# Minibinder variants against a DUF29 domain-containing protein

The target is a DUF29 domain-containing protein from Geminicoccaceae bacterium.

Target sequence: MATDMQRLYDEDFYAWTQAQARELRRFAEARPNLPLDLPHLALEIRDLGKEQRNAVRSLVRHILVHLLLLRFSPATEPRRGWQAEVAAARADAADRLTATLQRGLQRELPKLYTQARSLTRLRLEDHGEPTDLPEDCPFRLARVLDESWYPDHEAMLRR

Starting binder sequence: GKDDDDDDEELEKLLKILIILSKKIFERYKRDKKKDDKTREKLLEIFYQILEFLDEVSKNVKFKDEVKEYKEIIREFLKSVKQ

Structure prediction before any mutation:
Amino acid sequence: MATDMQRLYDEDFYAWTQAQARELRRFAEARPNLPLDLPHLALEIRDLGKEQRNAVRSLVRHILVHLLLLRFSPATEPRRGWQAEVAAARADAADRLTATLQRGLQRELPKLYTQARSLTRLRLEDHGEPTDLPEDCPFRLARVLDESWYPDHEAMLRR
Amino acid sequence: GKDDDDDDEELEKLLKILIILSKKIFERYKRDKKKDDKTREKLLEIFYQILEFLDEVSKNVKFKDEVKEYKEIIREFLKSVKQ
């Protein structure tokens, strides 16, 4: 048990924070008269993991926005900049990802895509470009995080 | 009721959790470039609560030496966070 928790800290900090918070709540339920606010401590530990999770979510949303621009915007001049944004965000996400966070991203991808779609439509509108973007995410998560892949523009794919 | 060995095992587990937790949140605090007052106040509150709990546990002779070591570690963290 203690060895498993130490391995978890090293391999998956997010999962570790969730497991620690559960243990503290278990102690709080079993020992309600302890002179220690275990429920509050459990929340503080969960917040540490939440910060990492929120950073990863923000990076994936940022990647999605720029993948949509690469696929659907007719603009050519900014494409190298968009590719650079994707590359940087993918590297930052890789530094923060754990197995637990990746499973969470898989479940949340539709919501993150909906948010990215809305942001991208605003940018397309600002430049007078067509705002028709797929209602459902056209990219699998594995592609979103693939450092070696970028989408071709939609017009190129039709050729 | 009468299972003092089980209670001592549970208390030992909690002590191990608290000291490991304290070390890890302190490590994260030291590495974080953004050290705002809100975070400092939270850490002070957490560490003072743990110290108070350790004082109570030190009354149990079984844990006196272990708790003394943990209190020294927590006091060092507090000193660093107050700066």

All structures and outcomes below are computed predictions of the binding interface, not measurements.

## 1. D7L/E76K

The starting binder is the first reference. Its D7, on helix 1, forms a salt bridge with target R31, while E76, on helix 3, has no lasting target contact. By the model, the variant is about as likely to bind, so the reference stays. L7 only grazes target L34, and K76 makes no stable contact either. The salt bridge appears dispensable here.

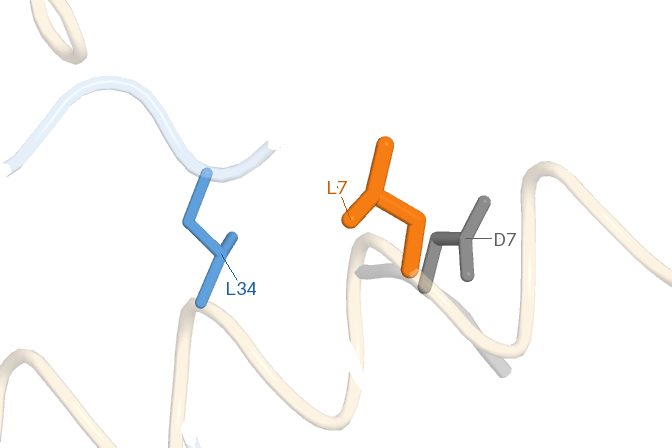
D7L near target L34, with the old binder laid onto the new pose; close-ups show old side chains in gray, new ones in orange and target residues in blue. Only one of the repeated predictions is pictured each time, with dashes for its possible hydrogen bonds; the text follows the consensus of the predictions, so the two can differ.

## 2. E10I

Binder E10, on helix 1, lightly brushes target F27 and R31. Isoleucine leaves the predicted chance of binding essentially level and is not kept. I10 rests against both residues, and binder K33 and Q49 pick up contacts with target D95 and L41. The contacts do not explain why these gains bring no benefit.

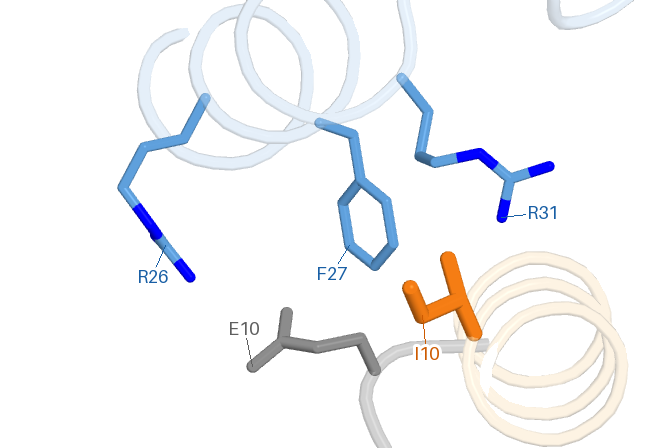
E10I with target R26, F27 and R31.

## 3. E10F

The same glutamate, at the edge of target F27 and R31, becomes phenylalanine. The model finds this variant more likely to bind, and it becomes the reference. F10 lies against F27 and R31 and also reaches target L34. A broad, flat ring probably covers this patch of aromatic and aliphatic surface better than glutamate or isoleucine can.

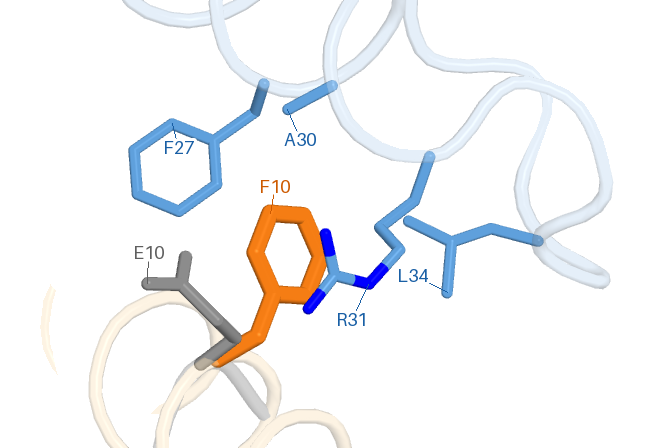
E10F with target F27, A30, R31 and L34, the old binder laid onto the new pose.

## 4. F10M

Binder F10, which spans target F27, R31 and L34, gives way to methionine. Binding is predicted to be less likely, so F10 stays. M10 holds F27 and R31 but misses L34, as isoleucine did. Hydrophobicity alone seems insufficient, and the ring's shape and reach may be what count.

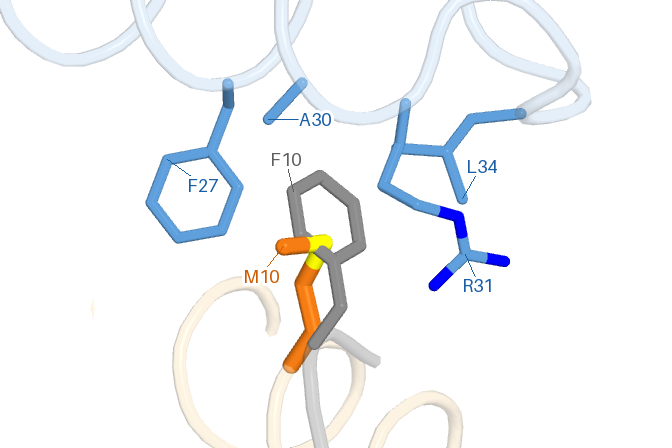
F10M with target F27, A30, R31 and L34.

## 5. L18E

Binder L18, on helix 1, sits against target L36. With glutamate here the design is less likely to bind, by the model, and the change is dropped. E18 meets target L41 instead, and helix 2 rearranges its contacts. Binder I46 and F53 lose target L41 and P35, while binder Q49, I50 and E56 gain target H40, L41 and L36, respectively. A charge among leucines is probably costly to shield from water.

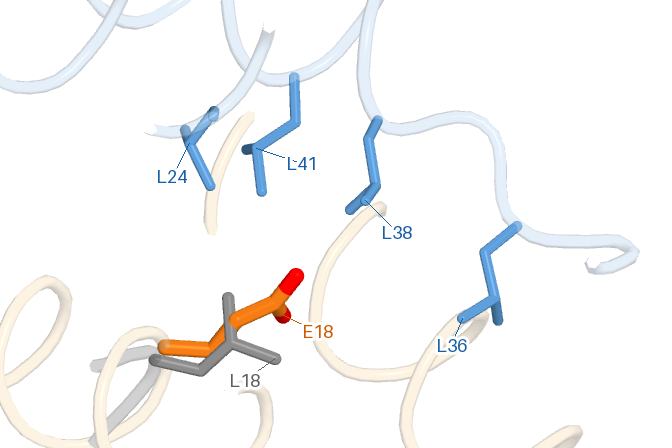
L18E with target L24, L36, L38 and L41.

## 6. R28Q

Binder R28, late in helix 1, leans on target F13. The modelled likelihood of binding hardly moves with glutamine, and the reference is unchanged. Q28 makes the same contact, which suggests that arginine's positive charge contributes little here.

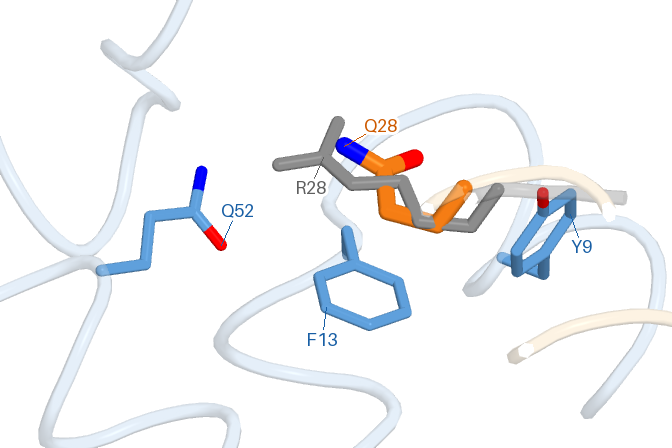
R28Q with target Y9, F13 and Q52.

## 7. K24N/E27D

On helix 1, binder K24 lies against target Y9 and W16 and has a backbone hydrogen bond with Y9, a residue that binder E27 only skims. The pair of changes makes binding more likely in the model, and both enter the reference. N24 keeps the lysine's contacts and adds a hydrogen bond to target Q6, while D27 forms one to Y9. Binder K42 loses its salt bridge with target E44. Shorter side chains may position their polar groups more precisely, though neither change can be credited alone.

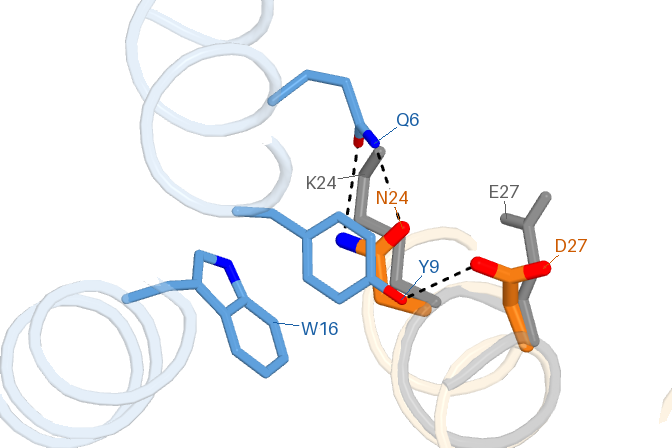
K24N/E27D with target Q6, Y9 and W16.

## 8. L18D/N24Y

Binder L18 contacts target L36, and binder N24 bonds with target Q6 and Y9 while touching W16. The variant is far less likely to bind, according to the model, and is discarded. No reliable placement emerges, so new contacts cannot be read. A charge at 18 echoes variant 5, and tyrosine may be too bulky at 24, but the two effects cannot be separated.

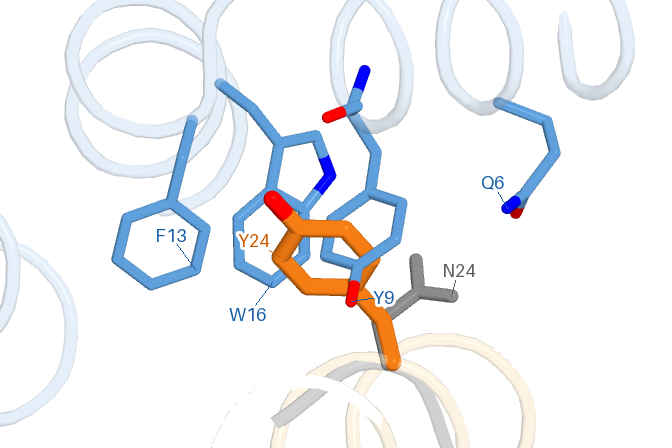
N24Y with target Q6, Y9, F13 and W16, the variant laid onto the earlier design's pose.

## 9. D6I/L21H

Binder D6, near the N-terminus, has only a glancing contact with target R31, whereas L21, midway along helix 1, nestles among target W16, Q20 and I45. The predicted chance of binding falls sharply, and neither change is kept. The model cannot settle on a bound arrangement. Polar histidine in a largely hydrophobic site is the likelier cause, although it is not tested alone.

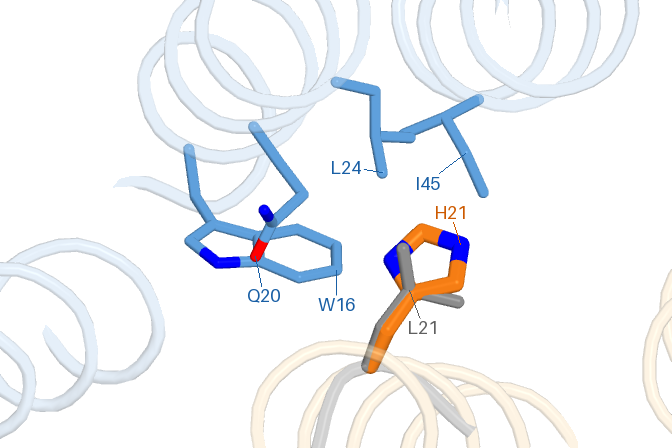
L21H with target W16, Q20, L24 and I45, the variant laid onto the earlier design's pose.

## 10. L14P/I17V

On helix 1, binder L14 touches target F27 and L38, and binder I17 touches target E23 and F27. The model rates the variant much less likely to bind, so the reference stands. The predicted complex is too uncertain to yield contacts. Proline lacks the amide hydrogen that a helix needs and may distort this stretch, while the smaller valine could leave F27 less covered.

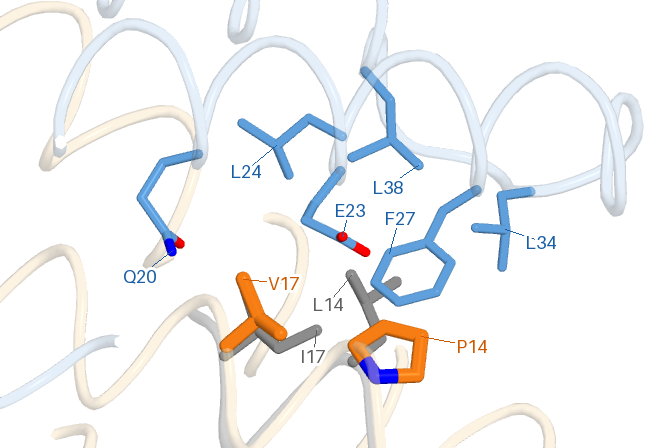
L14P/I17V with target Q20, E23, L24, F27, L34 and L38.

## 11. L14M/E45Y

Binder L14 rests on target F27 and L38, and binder E45, on helix 2, sits against the similarly charged target E44. Binding becomes far less likely by the model, and both changes are rejected. M14 keeps the leucine's partners and adds target L24. Y45 just reaches target D37, and binder I25 loses target L48. Removing a like-charge pair ought to help, so the contacts do not readily explain so large a drop.

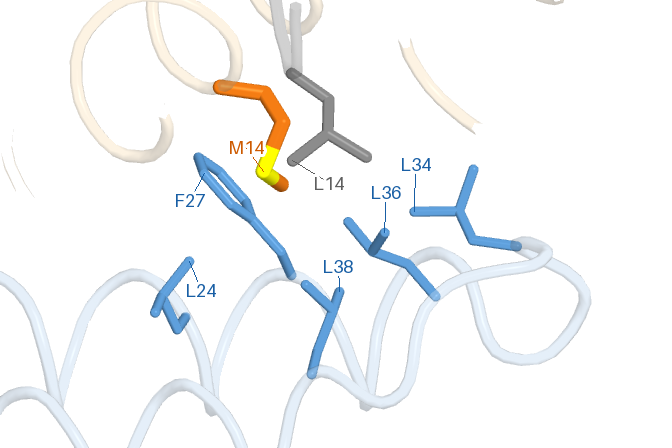
L14M with target L24, F27, L34, L36 and L38.

## 12. N24W

Tryptophan replaces binder N24, which hydrogen-bonds with target Q6 and Y9 and lies against W16. This design is predicted to be much less likely to bind, and N24 stays. W24 touches target M5, Q6, Y9 and W16 and retains the backbone bond with Y9, but the bond to Q6 is gone. Binder I17 loses target E23, and binder K42 trades target L48 for a salt bridge with E44. The large ring may nudge the binder out of its fit.

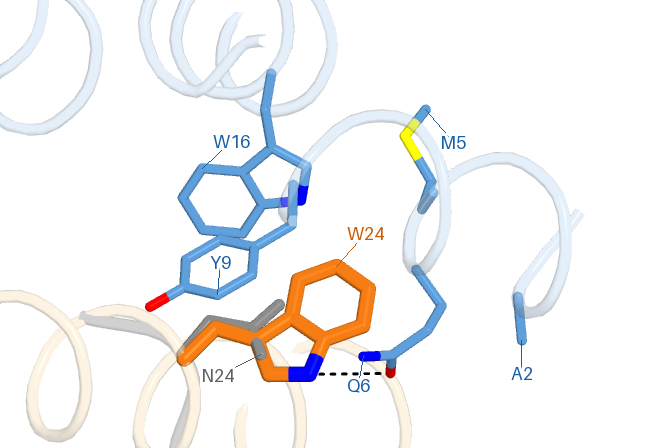
N24W with target A2, M5, Q6, Y9 and W16.

## 13. F53W

Binder F53, on helix 2, covers P35 and L36 in a target loop. Tryptophan lowers the modelled likelihood of binding and is not adopted. W53 meets the same two residues, so its extra bulk finds no new partner. Binder D6 gains a backbone hydrogen bond with target R31, and binder K42 again swaps target L48 for E44. The larger ring may shift the helix, though the contacts give no clear cause.

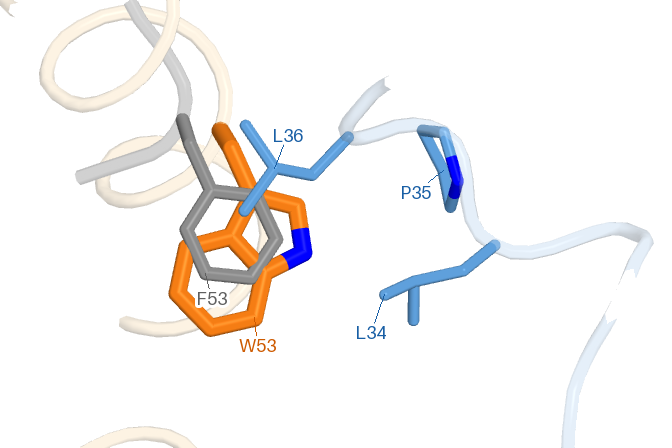
F53W with target L34, P35 and L36.

## 14. N24Q

Binder N24, set against target Q6, Y9 and W16, is lengthened by one methylene. By the model, the result is less likely to bind, and the reference keeps asparagine. Q24 preserves those contacts and adds a hydrogen bond to W16, while binder K42 gains target E51. The contacts alone do not account for the decline, but a longer, more flexible side chain may cost more to hold in place.

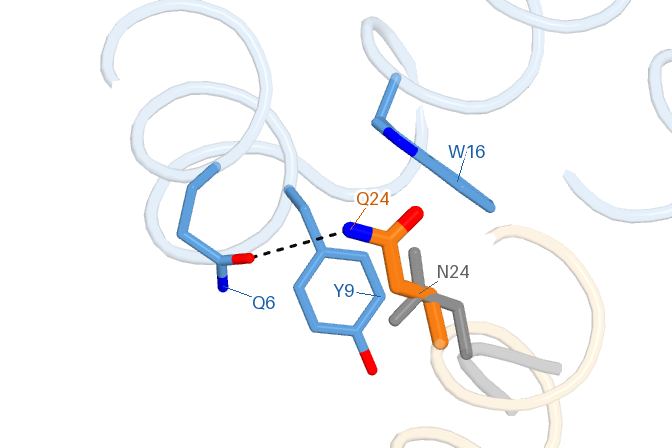
N24Q with target Q6, Y9 and W16.

## 15. K13R/I20L

On helix 1, binder K13 lies along target F27, and binder I20 makes faint contact with target Q6. The variant is about as likely to bind as the reference in the model, and it is not carried forward. R13 still meets F27, L20 has no persistent partner, and binder K42 regains its salt bridge with target E44. Both positions seem to tolerate these conservative changes.

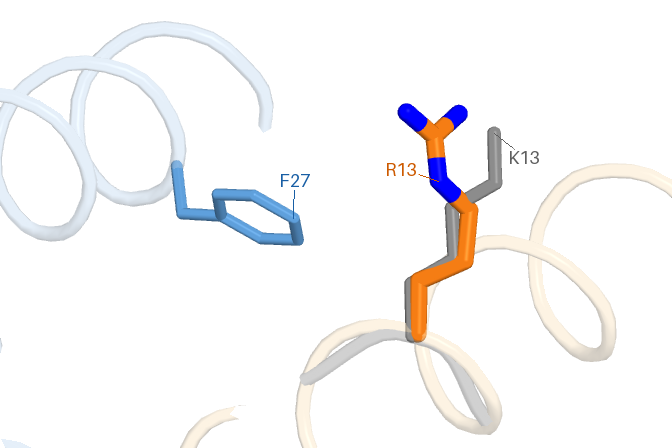
K13R with target F27.

## 16. F10L/I46A

Binder F10 covers target F27, R31 and L34, while binder I46, on helix 2, presses against target L41 and E44. The model makes binding far less likely, and the variant is set aside. It has no trustworthy docked position. Trimming a hydrophobic side chain on each helix plausibly removes too much contact surface, but each change's share is unknown.

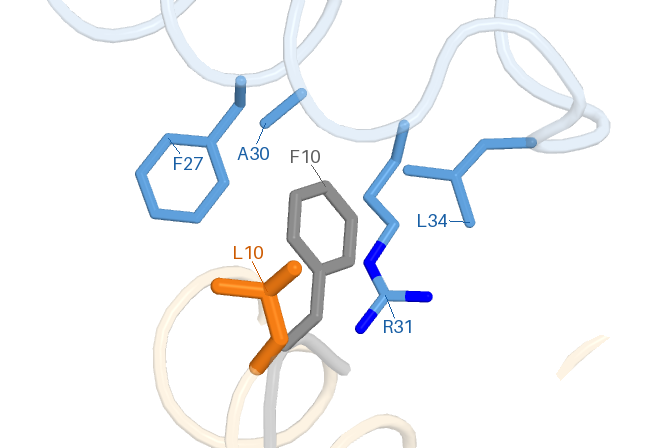
F10L with target F27, A30, R31 and L34.

## 17. N24I

Isoleucine takes the place of binder N24, the partner of target Q6, Y9 and W16. Predicted binding is much less likely, so the reference holds. The model cannot place the binder with any certainty. Isoleucine is close to asparagine in size, but its branched, nonpolar side chain cannot hydrogen-bond to Q6. Together with variants 12 and 14, this suggests that the site needs both polarity and compactness.

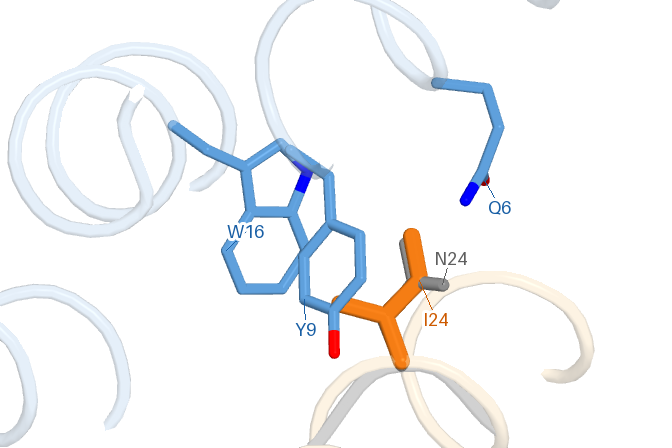
N24I with target Q6, Y9 and W16, the variant laid onto the earlier design's pose.

## 18. R28F

In the current reference, binder R28 touches target F13 and has a backbone hydrogen bond with target Y9. With phenylalanine the design is more likely to bind, by the model, and the change is kept. F28 retains both contacts and adds target Q52, while binder D27 now also rests against Y9. Since glutamine made no real difference earlier, the gain probably comes from placing a ring beside F13 rather than from removing the charge.

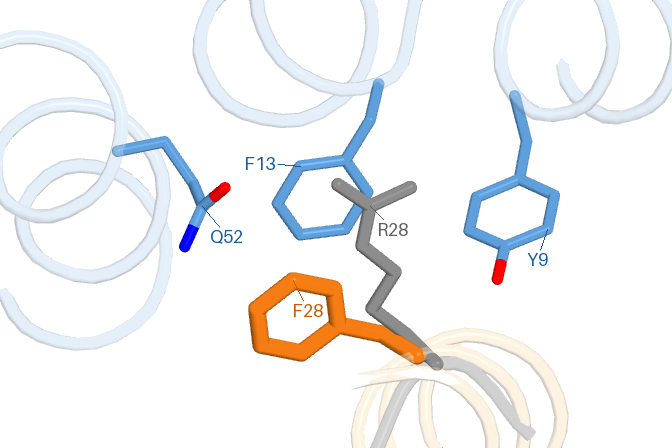
R28F with target Y9, F13 and Q52.

## Final design and target preferences

The best design is variant 18, which carries E10F/K24N/E27D/R28F. By the model it is far more likely to bind than the starting binder, and its interface is predicted with confidence.

Final binder sequence: GKDDDDDDEFLEKLLKILIILSKNIFDFYKRDKKKDDKTREKLLEIFYQILEFLDEVSKNVKFKDEVKEYKEIIREFLKSVKQ

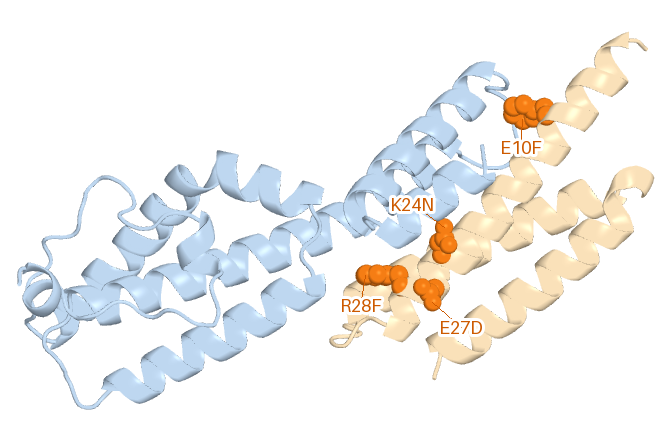
The final complex, with the target in pale blue, the binder in pale orange and side chains that differ from the start as orange spheres.

The predictions favor a binder whose helix 1 carries an aromatic ring toward each end of its contact face: F10 over target F27, R31 and L34, and F28 beside target F13 and Q52. Between them, binder L14, I17, L18, L21 and I25 form a hydrophobic stripe across target W16, F27, L36, L38, I45 and L48. Helix 2 adds binder L43, I46 and F53, against target L48, L41 and the P35/L36 loop. At target Q6 and Y9, the preference is for short hydrogen-bonding side chains, namely binder N24 and its companion D27.

The model disfavors longer or nonpolar replacements for binder N24, a negative charge at 18, methionine in place of F10 and tryptophan in place of F53. Proline or methionine at 14, histidine at 21, tyrosine at 45 and alanine at 46 also warrant caution, though each appears only alongside another change. Extra contacts or salt bridges are no guarantee of improvement, and the predictions instead favor side chains matched to each site in size and polarity.